Mutating a minibinder against a Micromonosporaceae DUF4913 protein

The binder covered a mostly helical surface of a DUF4913 domain-containing protein from Micromonosporaceae. On one side ran a long target helix with exposed leucines, a valine and an isoleucine. On the other lay further helices and loops carrying aromatic and charged residues.

The target sequence: MADPEEILTAEVAQLRLDYDTADARLYTLEGTVEELETLISNSGAQPAEAKTPAEVELRYPDLESWVVEHFSLIYARQHGGAYRWCAAWWDHPEAIVRLESLWRSWEHLRTQPLGIELWCRERLDHHQPLLMGQAGPFAACTPDRHIPTTDLITRPAPDGWWDPPRANPPTP

The starting binder, 63 residues in three helices: SLSEEDFEKIKAIIRRFLAQDGKSPEEKEELFREGQRLLAFVADYLNSKRIREIRDIIFDFMQ

Here is the predicted structure of the unmutated complex.
């Protein structure tokens, strides 16, 4: 069996390698973003105008425009395996809630330095697996077939159920 | 909007980024997501056709 000191030394060396690898990858990504920003700045290009010409600050005028023109194009995944999508996404209430949250936070963060990276890490990475995962709202759907979500079954609570607790047992 | 020459440069920059070698399957998945983030960064300056072109470049890398 290897000497405990030799095992620990090897583990420290591996941790150092892992850290250096991650650090180099982050540095390369940041450099690439700077290169793209410089190219765009030198080109004189302006961001595309919002979908409405009105005075709204939103880049997209509604959820559907953002899903169709932005989300579905950029964050596409192969269907099957771990990811599912439904063309009738708008007929899945949970999908609407998650996509609205993603869209609104995207609109807020896109104007901030490194905001898209933060949005990807803190919002997209959280919602996308829940939205598009095998247990998500699209679980029963295929690219060619929409199956609507069934409502959760409920019963009314008995009268008085929500009342504050009493000193004596409630009267039957 | 961006000239065709500038758009070709953007594509070349993204291809170069994705062409990093020596990657495990886990690291290739990370590069795929980083490619999507690069596309998201430039997307405001692109029309849908150009967005699809870069998306296809990112997908081809995963093959």
């Amino acid at each position: 069996m290897a000497d405990p000191e030799e095992i620990l030394t090897a583990e420290v060396a591996q941790l150092r390698l892992d850290y250096d690898t991650a650090d180099a990858r982050l540095y390369t990504l940041e450099g690439t973003v700077e290169e793209l920003e410089t190219l765009i700045s030198n080109s004189g290009a302006q961001p595309a105008e919002a979908k409405t010409p009105a005075e709204v600050e939103l880049r997209y005028p509604d959820l559907e425009s953002w899903v169709v023109e932005h989300f579905s194009l950029i964050y596409a995944r192969q269907h099957g395996g771990a990811y599912r999508w439904c063309a009738a996404w708008w007929d899945h209430p949970e999908a609407i809630v998650r996509l609205e949250s993603l869209w609104r936070s995207w609109e807020h963060l896109r104007t901030q330095p490194l905001g898209i990276e933060l949005w990807c890490r803190e919002r997209l990475d959280h919602h996308q697996p829940l939205l598009m995962g095998q247990a998500g709202p699209f679980a029963a759907c295929t690219p060619d077939r929409h199956i609507p979500t069934t409502d959760l079954i409920t019963r009314p609570a008995p009268d008085g159920w929500w009342d504050p607790p009493r000193a004596n047992p409630p009267t039957p | 909007s961006l000239s065709e020459e500038d758009f070709e440069k953007i594509k070349a920059i993204i291809r170069r980024f994705l062409a990093q070698d020596g990657k495990s399957p886990e690291e290739k998945e990370e590069l795929f997501r980083e490619g999507q983030r690069l596309l998201a960064f430039v997307a405001d300056y692109l029309n849908s056709k150009r967005i699809r072109e870069i998306r296809d470049i990112i997908f081809d890398f995963m093959q």

Binder helix 1 lay along the long target helix, helix 2 stretched across both sides, and helix 3 touched the target near L73 and A76. Each round mutated the incumbent, meaning the best design up to that point. All structures and effects came from comparing computed models of the complex, and none was measured.

Round 1. K9Q/F41V/R50Q was predicted to be harmless. On binder helix 1, Q9 rested against target L39 just as the lysine had, and position 50 had no steady contact in either form. Binder F41, on helix 2, had covered target V33, L36 and E37, whereas the smaller valine reached only V33. That lost packing had no apparent cost in this combination. With no gain either, the starting design remained the incumbent.

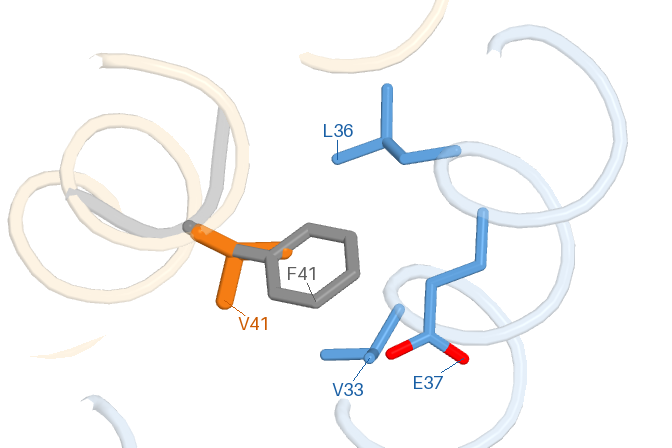
F41V beside target V33, L36 and E37, with the old side chain in gray, the new one in orange and target residues in blue. Here and below, any dashes link polar atoms that lie close in one sampled model; the text follows the consensus of the predictions, so the two can differ.

Round 2. Y45H left the modelled interaction about as strong as before, and was not kept. At the end of binder helix 2, the tyrosine had lain across target I40, A45, Q46 and P47. Histidine's smaller ring held on to I40 and P47. Binder D44 gained a salt bridge to target R110 while binder E29 lost one to target R77, so gains and losses may have cancelled.

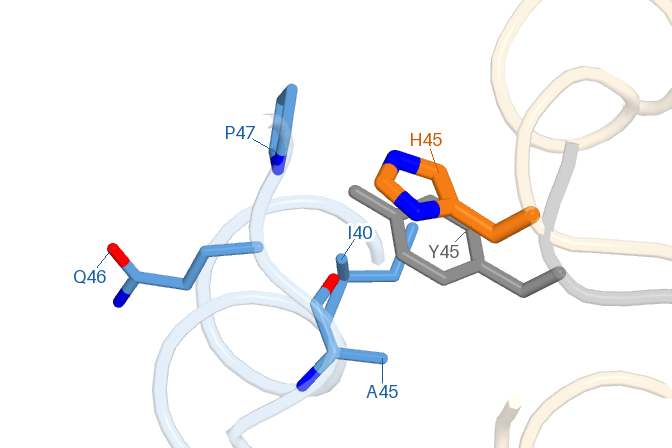
Y45H with target I40, A45, Q46 and P47.

Round 3. With Y45R, the modelled interaction got weaker. Arginine retained only target I40 from the tyrosine's patch, and binder E29 and F32 again let go of target R77. Since histidine had been tolerated, a flat ring probably suited this largely nonpolar patch better than a flexible, charged chain. The tyrosine stayed.

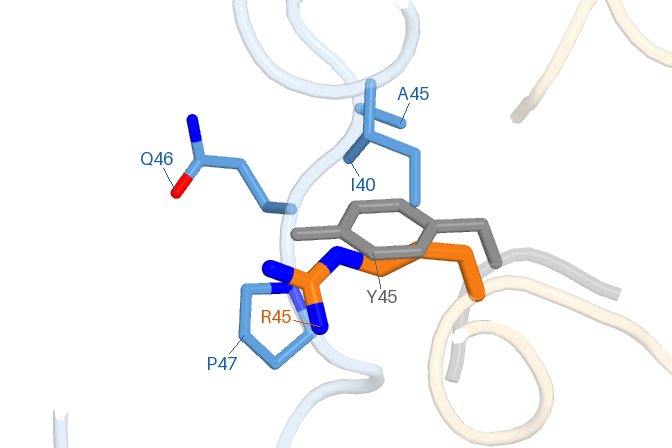
Y45R with target I40, A45, Q46 and P47.

Round 4. Q36A was predicted to be very harmful and was dropped. In the middle of binder helix 2, the glutamine had hydrogen-bonded to the backbone of target I74 and A76. Alanine has neither the reach nor the polar group for that, and the variant could not be placed on the target with any confidence. At this stage, the design seemed to need a larger side chain here.

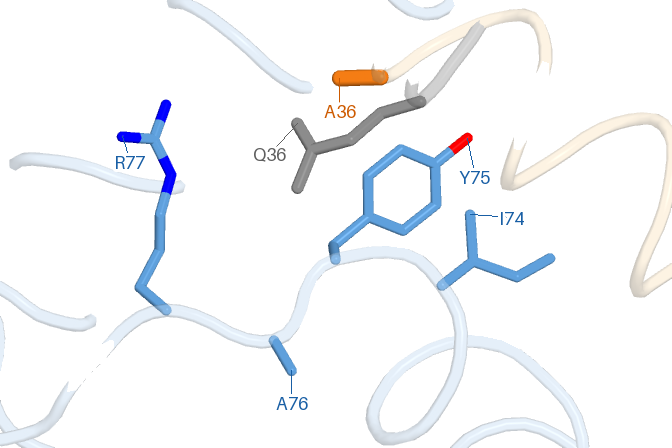
Q36A, with the variant laid onto the earlier design's pose, near target I74, Y75, A76 and R77.

Round 5. R37E was predicted to be helpful and became the incumbent. The binder arginine, on helix 2, had touched target C120 and formed a salt bridge with target D125. Glutamate gave up the bridge and packed against target E117 and C120, while binder R33 picked up target L124 and binder A40 picked up target I74. Charge does not readily explain a gain from putting one glutamate beside another, so a better fit seemed the likelier cause.

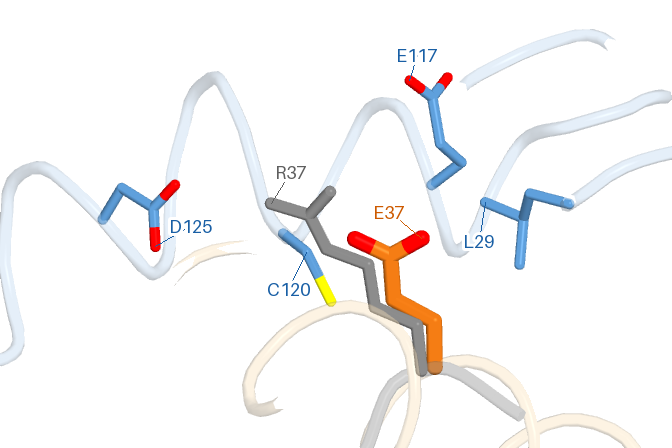
R37E with target L29, E117, C120 and D125.

Round 6. E37D made the modelled interaction much weaker. Aspartate carries the same charge on a chain one carbon shorter, and it lost the contacts with target E117 and C120 without finding steady replacements. Binder salt bridges from E29 to target R77 and from R33 to target D125 also disappeared. Reach evidently mattered at this position, and the glutamate was retained.

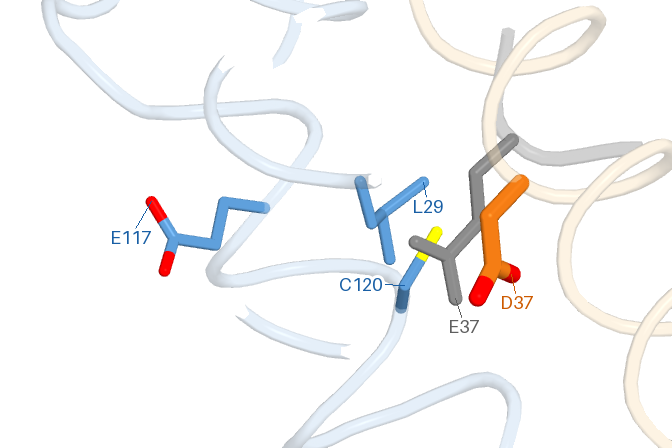
E37D with target L29, E117 and C120.

Round 7. The pair E30P/L39F was predicted to be harmful and was discarded. On binder helix 2, P30 still touched target R25 but could not make the glutamate's salt bridge, and F39 met target I74 as the leucine had. Binder E37 left target E117 and sat near the like charge of target D125. Proline may have distorted the helix, though the two mutations were not tested separately.

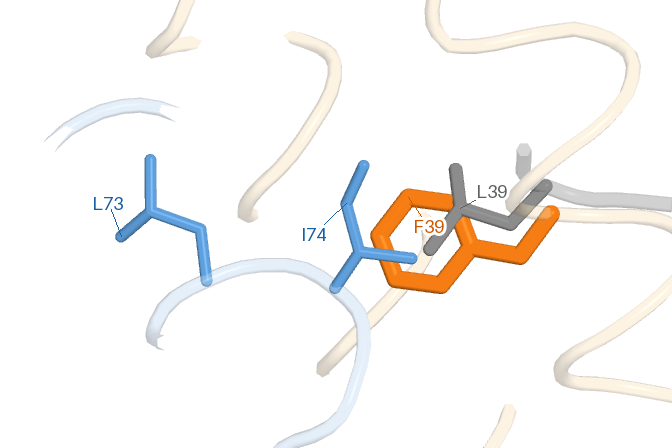
L39F with target L73 and I74.

Round 8. The modelled interaction got far weaker with E29L/Q36H/D44L, all on binder helix 2. L29 lost the salt bridge to target R77. H36 only grazed target I74, where glutamine had bonded to the backbone of I74 and A76 and packed against Y75. L44 found target W106 and R110 and a backbone hydrogen bond to R59, but gave up the salt bridge to R59 and the backbone bond to A48. With so many polar links removed together, no single mutation could be blamed, and none was kept.

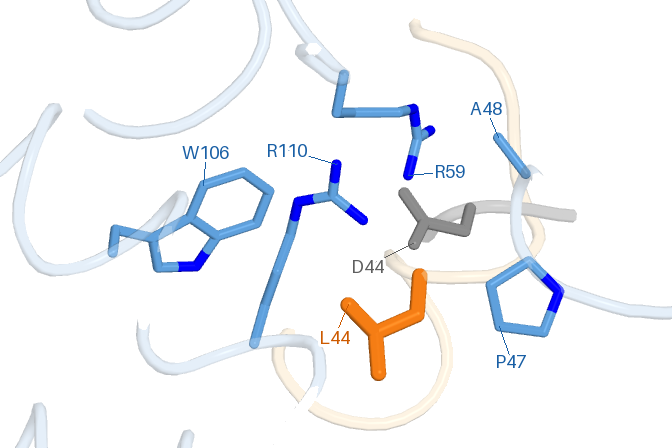
D44L with target P47, A48, R59, W106 and R110.

Round 9. F17H/A40E/F59L strengthened the modelled interaction, and all three were carried forward. On binder helix 1, H17 preserved the phenylalanine's packing on target T28, L29 and T32 and added a hydrogen bond to T32. Binder A40 had touched only target I74, but glutamate reached in to hydrogen-bond with H70, Y75 and W106 and pack against I116. Those ring side chains can all donate hydrogen bonds, which suits a carboxylate. On helix 3, L59 largely withdrew from target A76, R77 and Q78, while binder R55 engaged L73, I74 and A76. Binder Q36 lost its backbone bonds, so they were not indispensable. E40 looked important, but this round could not apportion the credit.

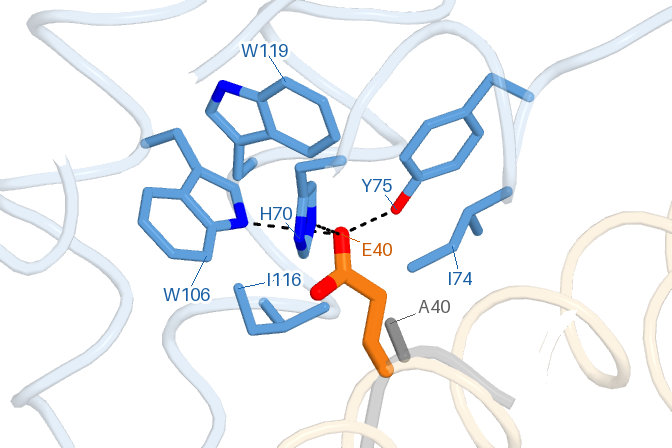
A40E with target H70, I74, Y75, W106, I116 and W119.

Round 10. S48P was predicted to be harmless, with no benefit that would displace the incumbent. Serine and proline alike only brushed target L73. The position lay at the start of binder helix 3, where proline is usually easier to accommodate than in mid-helix.

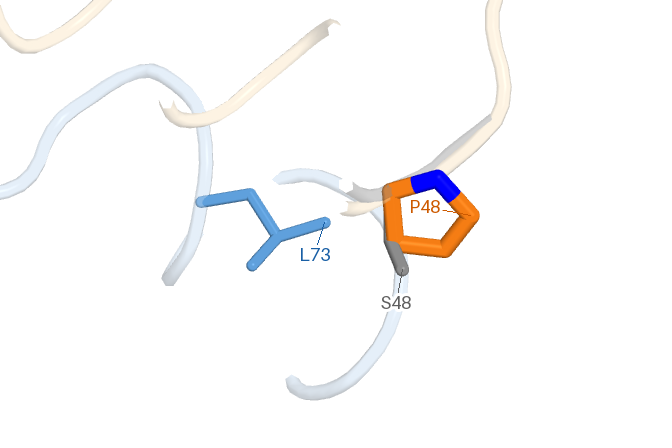
S48P beside target L73.

Round 11. After E40S, the modelled interaction was weaker. Serine kept a hydrogen bond to target Y75 but lost those to H70 and W106, along with the packing on I116. Binder Q36 regained its bond to the backbone of target A76, which did not make up the difference. This single mutation supported a real role for the glutamate's length and carboxylate, and E40 stayed.

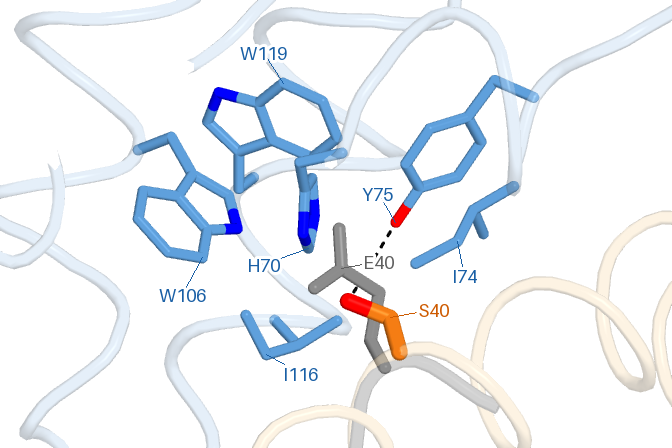
E40S with target H70, I74, Y75, W106, I116 and W119.

Round 12. I10V was predicted to be very harmful and was rejected. The isoleucine on binder helix 1 had packed against target L36 and L39, while valine, just one carbon smaller, made no steady contact. The binder's pose shifted, and its E30 lost the salt bridge to target R25. Close hydrophobic packing here probably helped hold the whole binder in register.

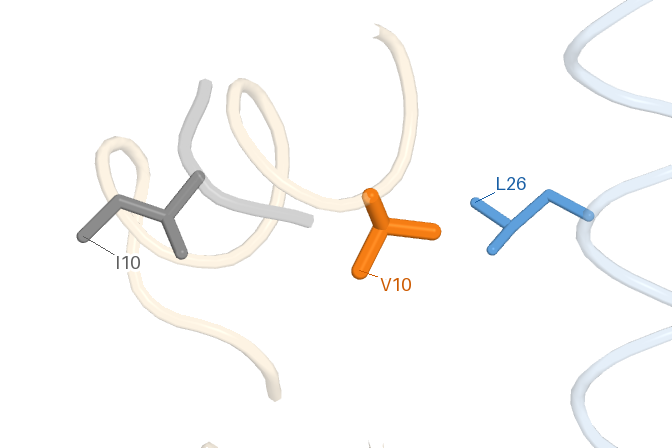
I10V, with the old binder laid onto the new pose, and target L26.

Round 13. E27D/I51H gave a weaker modelled interaction, so the incumbent stood. On binder helix 2, the shorter D27 lost the salt bridge to target R25 and scarcely reached it. On helix 3, H51 traded the isoleucine's packing on target L73 for a hydrogen bond and packing with target R59. Binder E30 also lost its bridge to R25. Either the loosened hold on R25 or the lost hydrophobic contact could have been responsible.

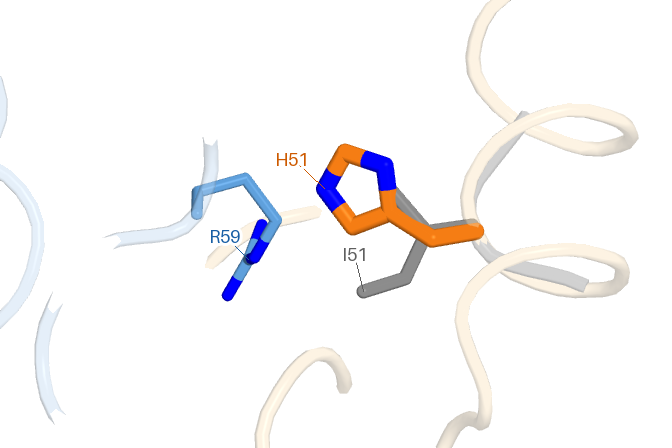
I51H, with the old binder laid onto the new pose, and target R59.

Round 14. Q36H/E37Q was predicted to be helpful, and the pair went into the incumbent. Binder H36 kept the packing on target Y75 and added C120. Binder E37 had been touching only target E117, whereas Q37 packed against L29, L114, I116 and E117 and hydrogen-bonded to the backbone of G115, I116 and E117. Glutamine has glutamate's reach, but its neutral amide can both donate and accept hydrogen bonds and avoids repulsion from E117. That offered a plausible explanation, although neither mutation was isolated. Q36H had also appeared in round 8, so it was compatible with either outcome depending on its neighbours.

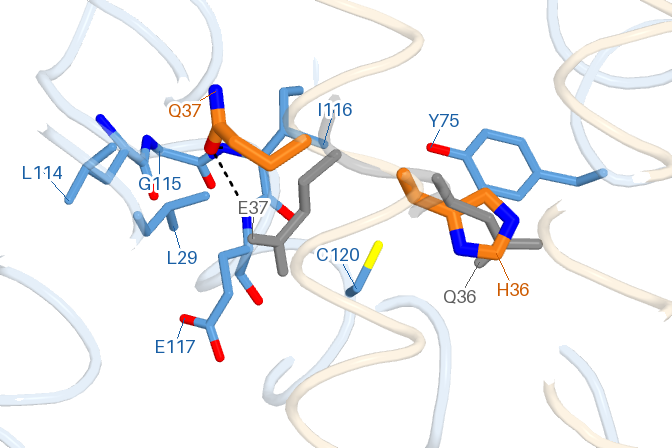
E37Q and Q36H with target L29, Y75, L114, G115, I116, E117 and C120.

Round 15. E40Y weakened the modelled interaction greatly and was not adopted. The binder tyrosine packed widely, against target H70, I74, Y75, I116, W119 and C120, but made none of the glutamate's hydrogen bonds to H70, Y75 and W106. Binder E30 lost its bridge to target R25 as well. Taken with the serine result, this suggested that the pocket needed well-placed hydrogen-bond acceptors and that bulk could not substitute.

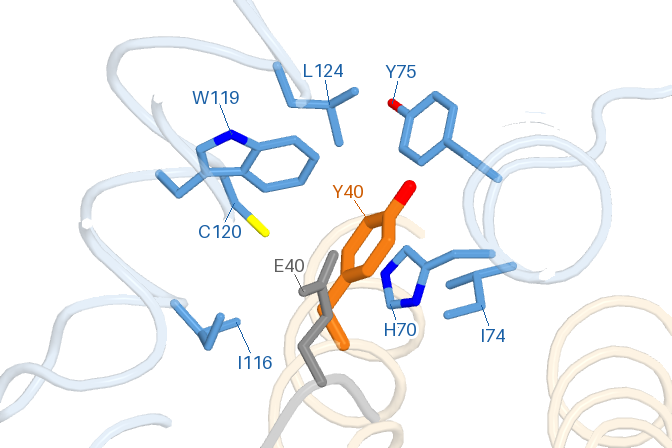
E40Y with target H70, I74, Y75, I116, W119, C120 and L124.

Round 16. E34Q/L38H/Y45D was predicted to do a great deal of harm and was set aside. Binder Q34 lost the salt bridge to target R25 and the packing on L29. Binder H38 kept target T32 and L36 but lost the leucine's contacts with L29 and V33. Binder D45 hardly touched the patch that tyrosine had covered, and the pose moved. Each mutation loosened helix 2's hold on the long target helix, so the damage may have been shared.

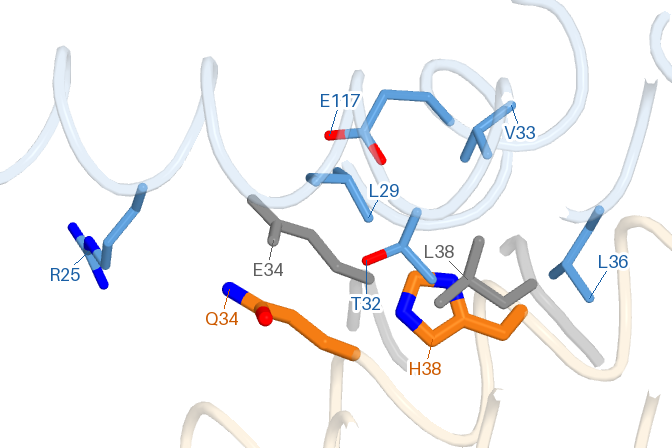
L38H and E34Q with target R25, L29, T32, V33, L36 and E117.

Round 17. With Q37Y/E40A/F41V, the modelled interaction became much weaker, and the incumbent was unchanged. Binder Y37 packed against target L29, V33 and E117 but lacked the glutamine's backbone bonds. Binder A40 lost the hydrogen bonds to target H70, Y75 and W106, and binder V41 again reached only target V33. F41V had been tolerated in round 1, which made positions 37 and 40 the likelier culprits.

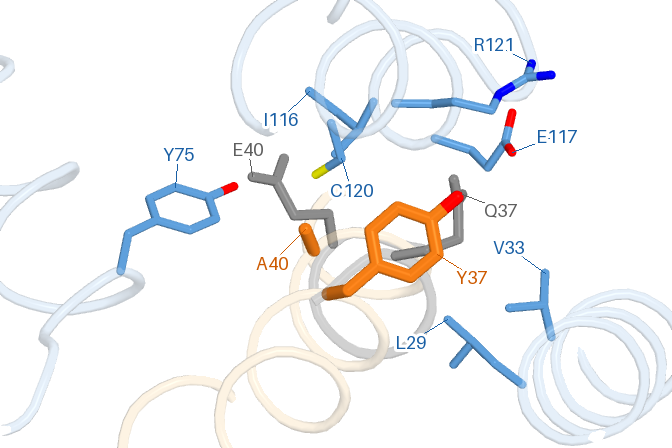
Q37Y and E40A with target L29, V33, Y75, I116, E117, C120 and R121.

Round 18. Q37D/E40G/L59Y was predicted to be very harmful and went no further. No reliable binding arrangement emerged, so the new contacts could not be read. The mutations removed binder Q37's amide and E40's side chain, both of which had been hydrogen-bonded to the target, and glycine also tends to destabilize helices. This agreed with rounds 6 and 11. Binder L59 had only skimmed target A76 and R77, and the tyrosine's effect remained unknown.

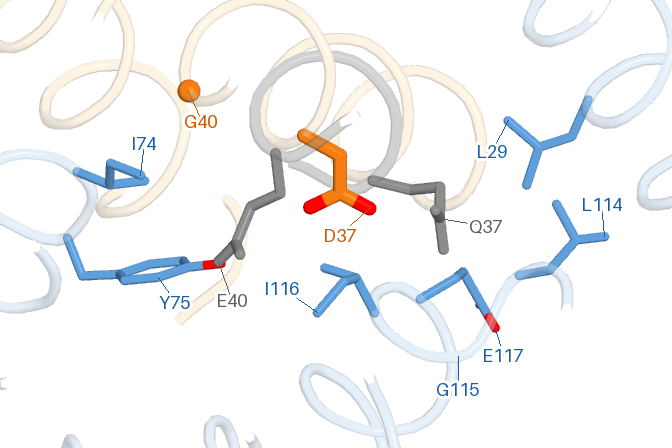
Q37D and E40G, with the variant laid onto the earlier design's pose, near target L29, I74, Y75 and L114 through E117.

Round 19. S1R/R55Q left the modelled interaction far weaker, and neither was kept. At the binder's N-terminus, both serine and arginine made only glancing contact around target A45. On helix 3, Q55 still packed against target I74 but lost the arginine's hydrogen bond to the L73 backbone and its contact with A76. Binder E30 and R33 also lost contacts, with target R25 and with C120 and R121 respectively. R55Q seemed the likelier cause, though it was not tested alone.

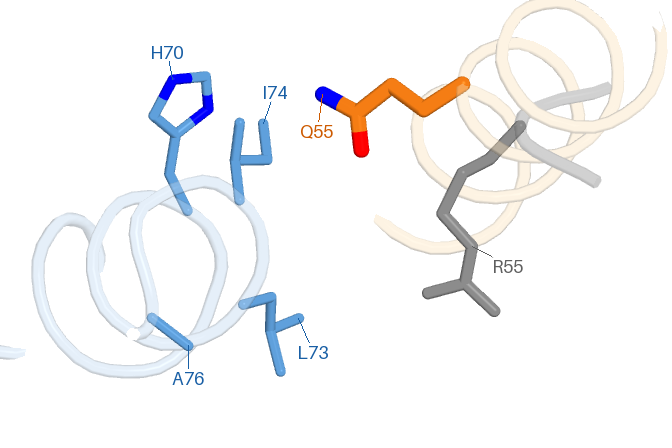
R55Q with target H70, L73, I74 and A76.

The best design overall came from round 14 and carried F17H/Q36H/R37Q/A40E/F59L relative to the start. Its predicted interaction was far stronger than the starting binder's, and its interface was modelled with confidence.

The final sequence: SLSEEDFEKIKAIIRRHLAQDGKSPEEKEELFREGHQLLEFVADYLNSKRIREIRDIILDFMQ

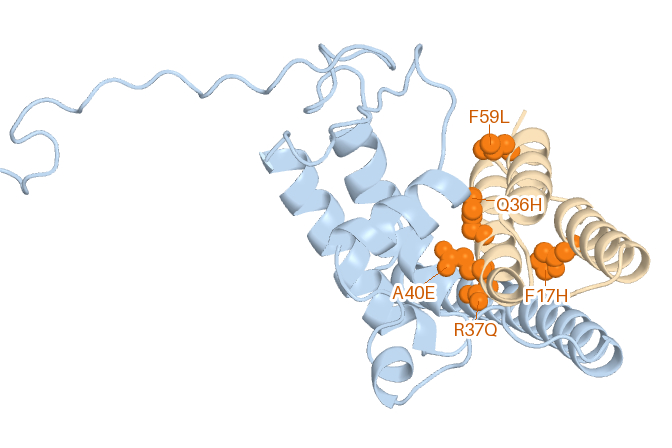
The whole final complex, with the target in pale blue, the binder in pale orange and side chains that differ from the start as orange spheres.

For this target, the predictions favored polar side chains of the right length in the middle of binder helix 2. Position 40 did best as a glutamate reaching target H70, Y75 and W106, and both serine and tyrosine fell short. At position 37, glutamate beat arginine and aspartate, and the best design used glutamine to bond with the backbone of target G115 to E117. Beside it, position 36 worked as glutamine or, paired with Q37, as histidine against target Y75.

The models also favored hydrophobic cover along the long target helix: isoleucine at binder position 10 against target L36 and L39, and a ring at 45 over target I40 and P47. Binder L38, the salt bridges from E30 and E34 to target R25, and R55 at the target L73 backbone looked worth preserving, although that evidence came from combined mutations. Binder positions 9, 41, 48 and 50 tolerated the changes tried, at least in some backgrounds. The things to avoid, by these predictions, were shortened side chains at 10, 36, 37 and 40, aromatic bulk in place of hydrogen bonds at 40, and a charged residue in place of the ring at 45.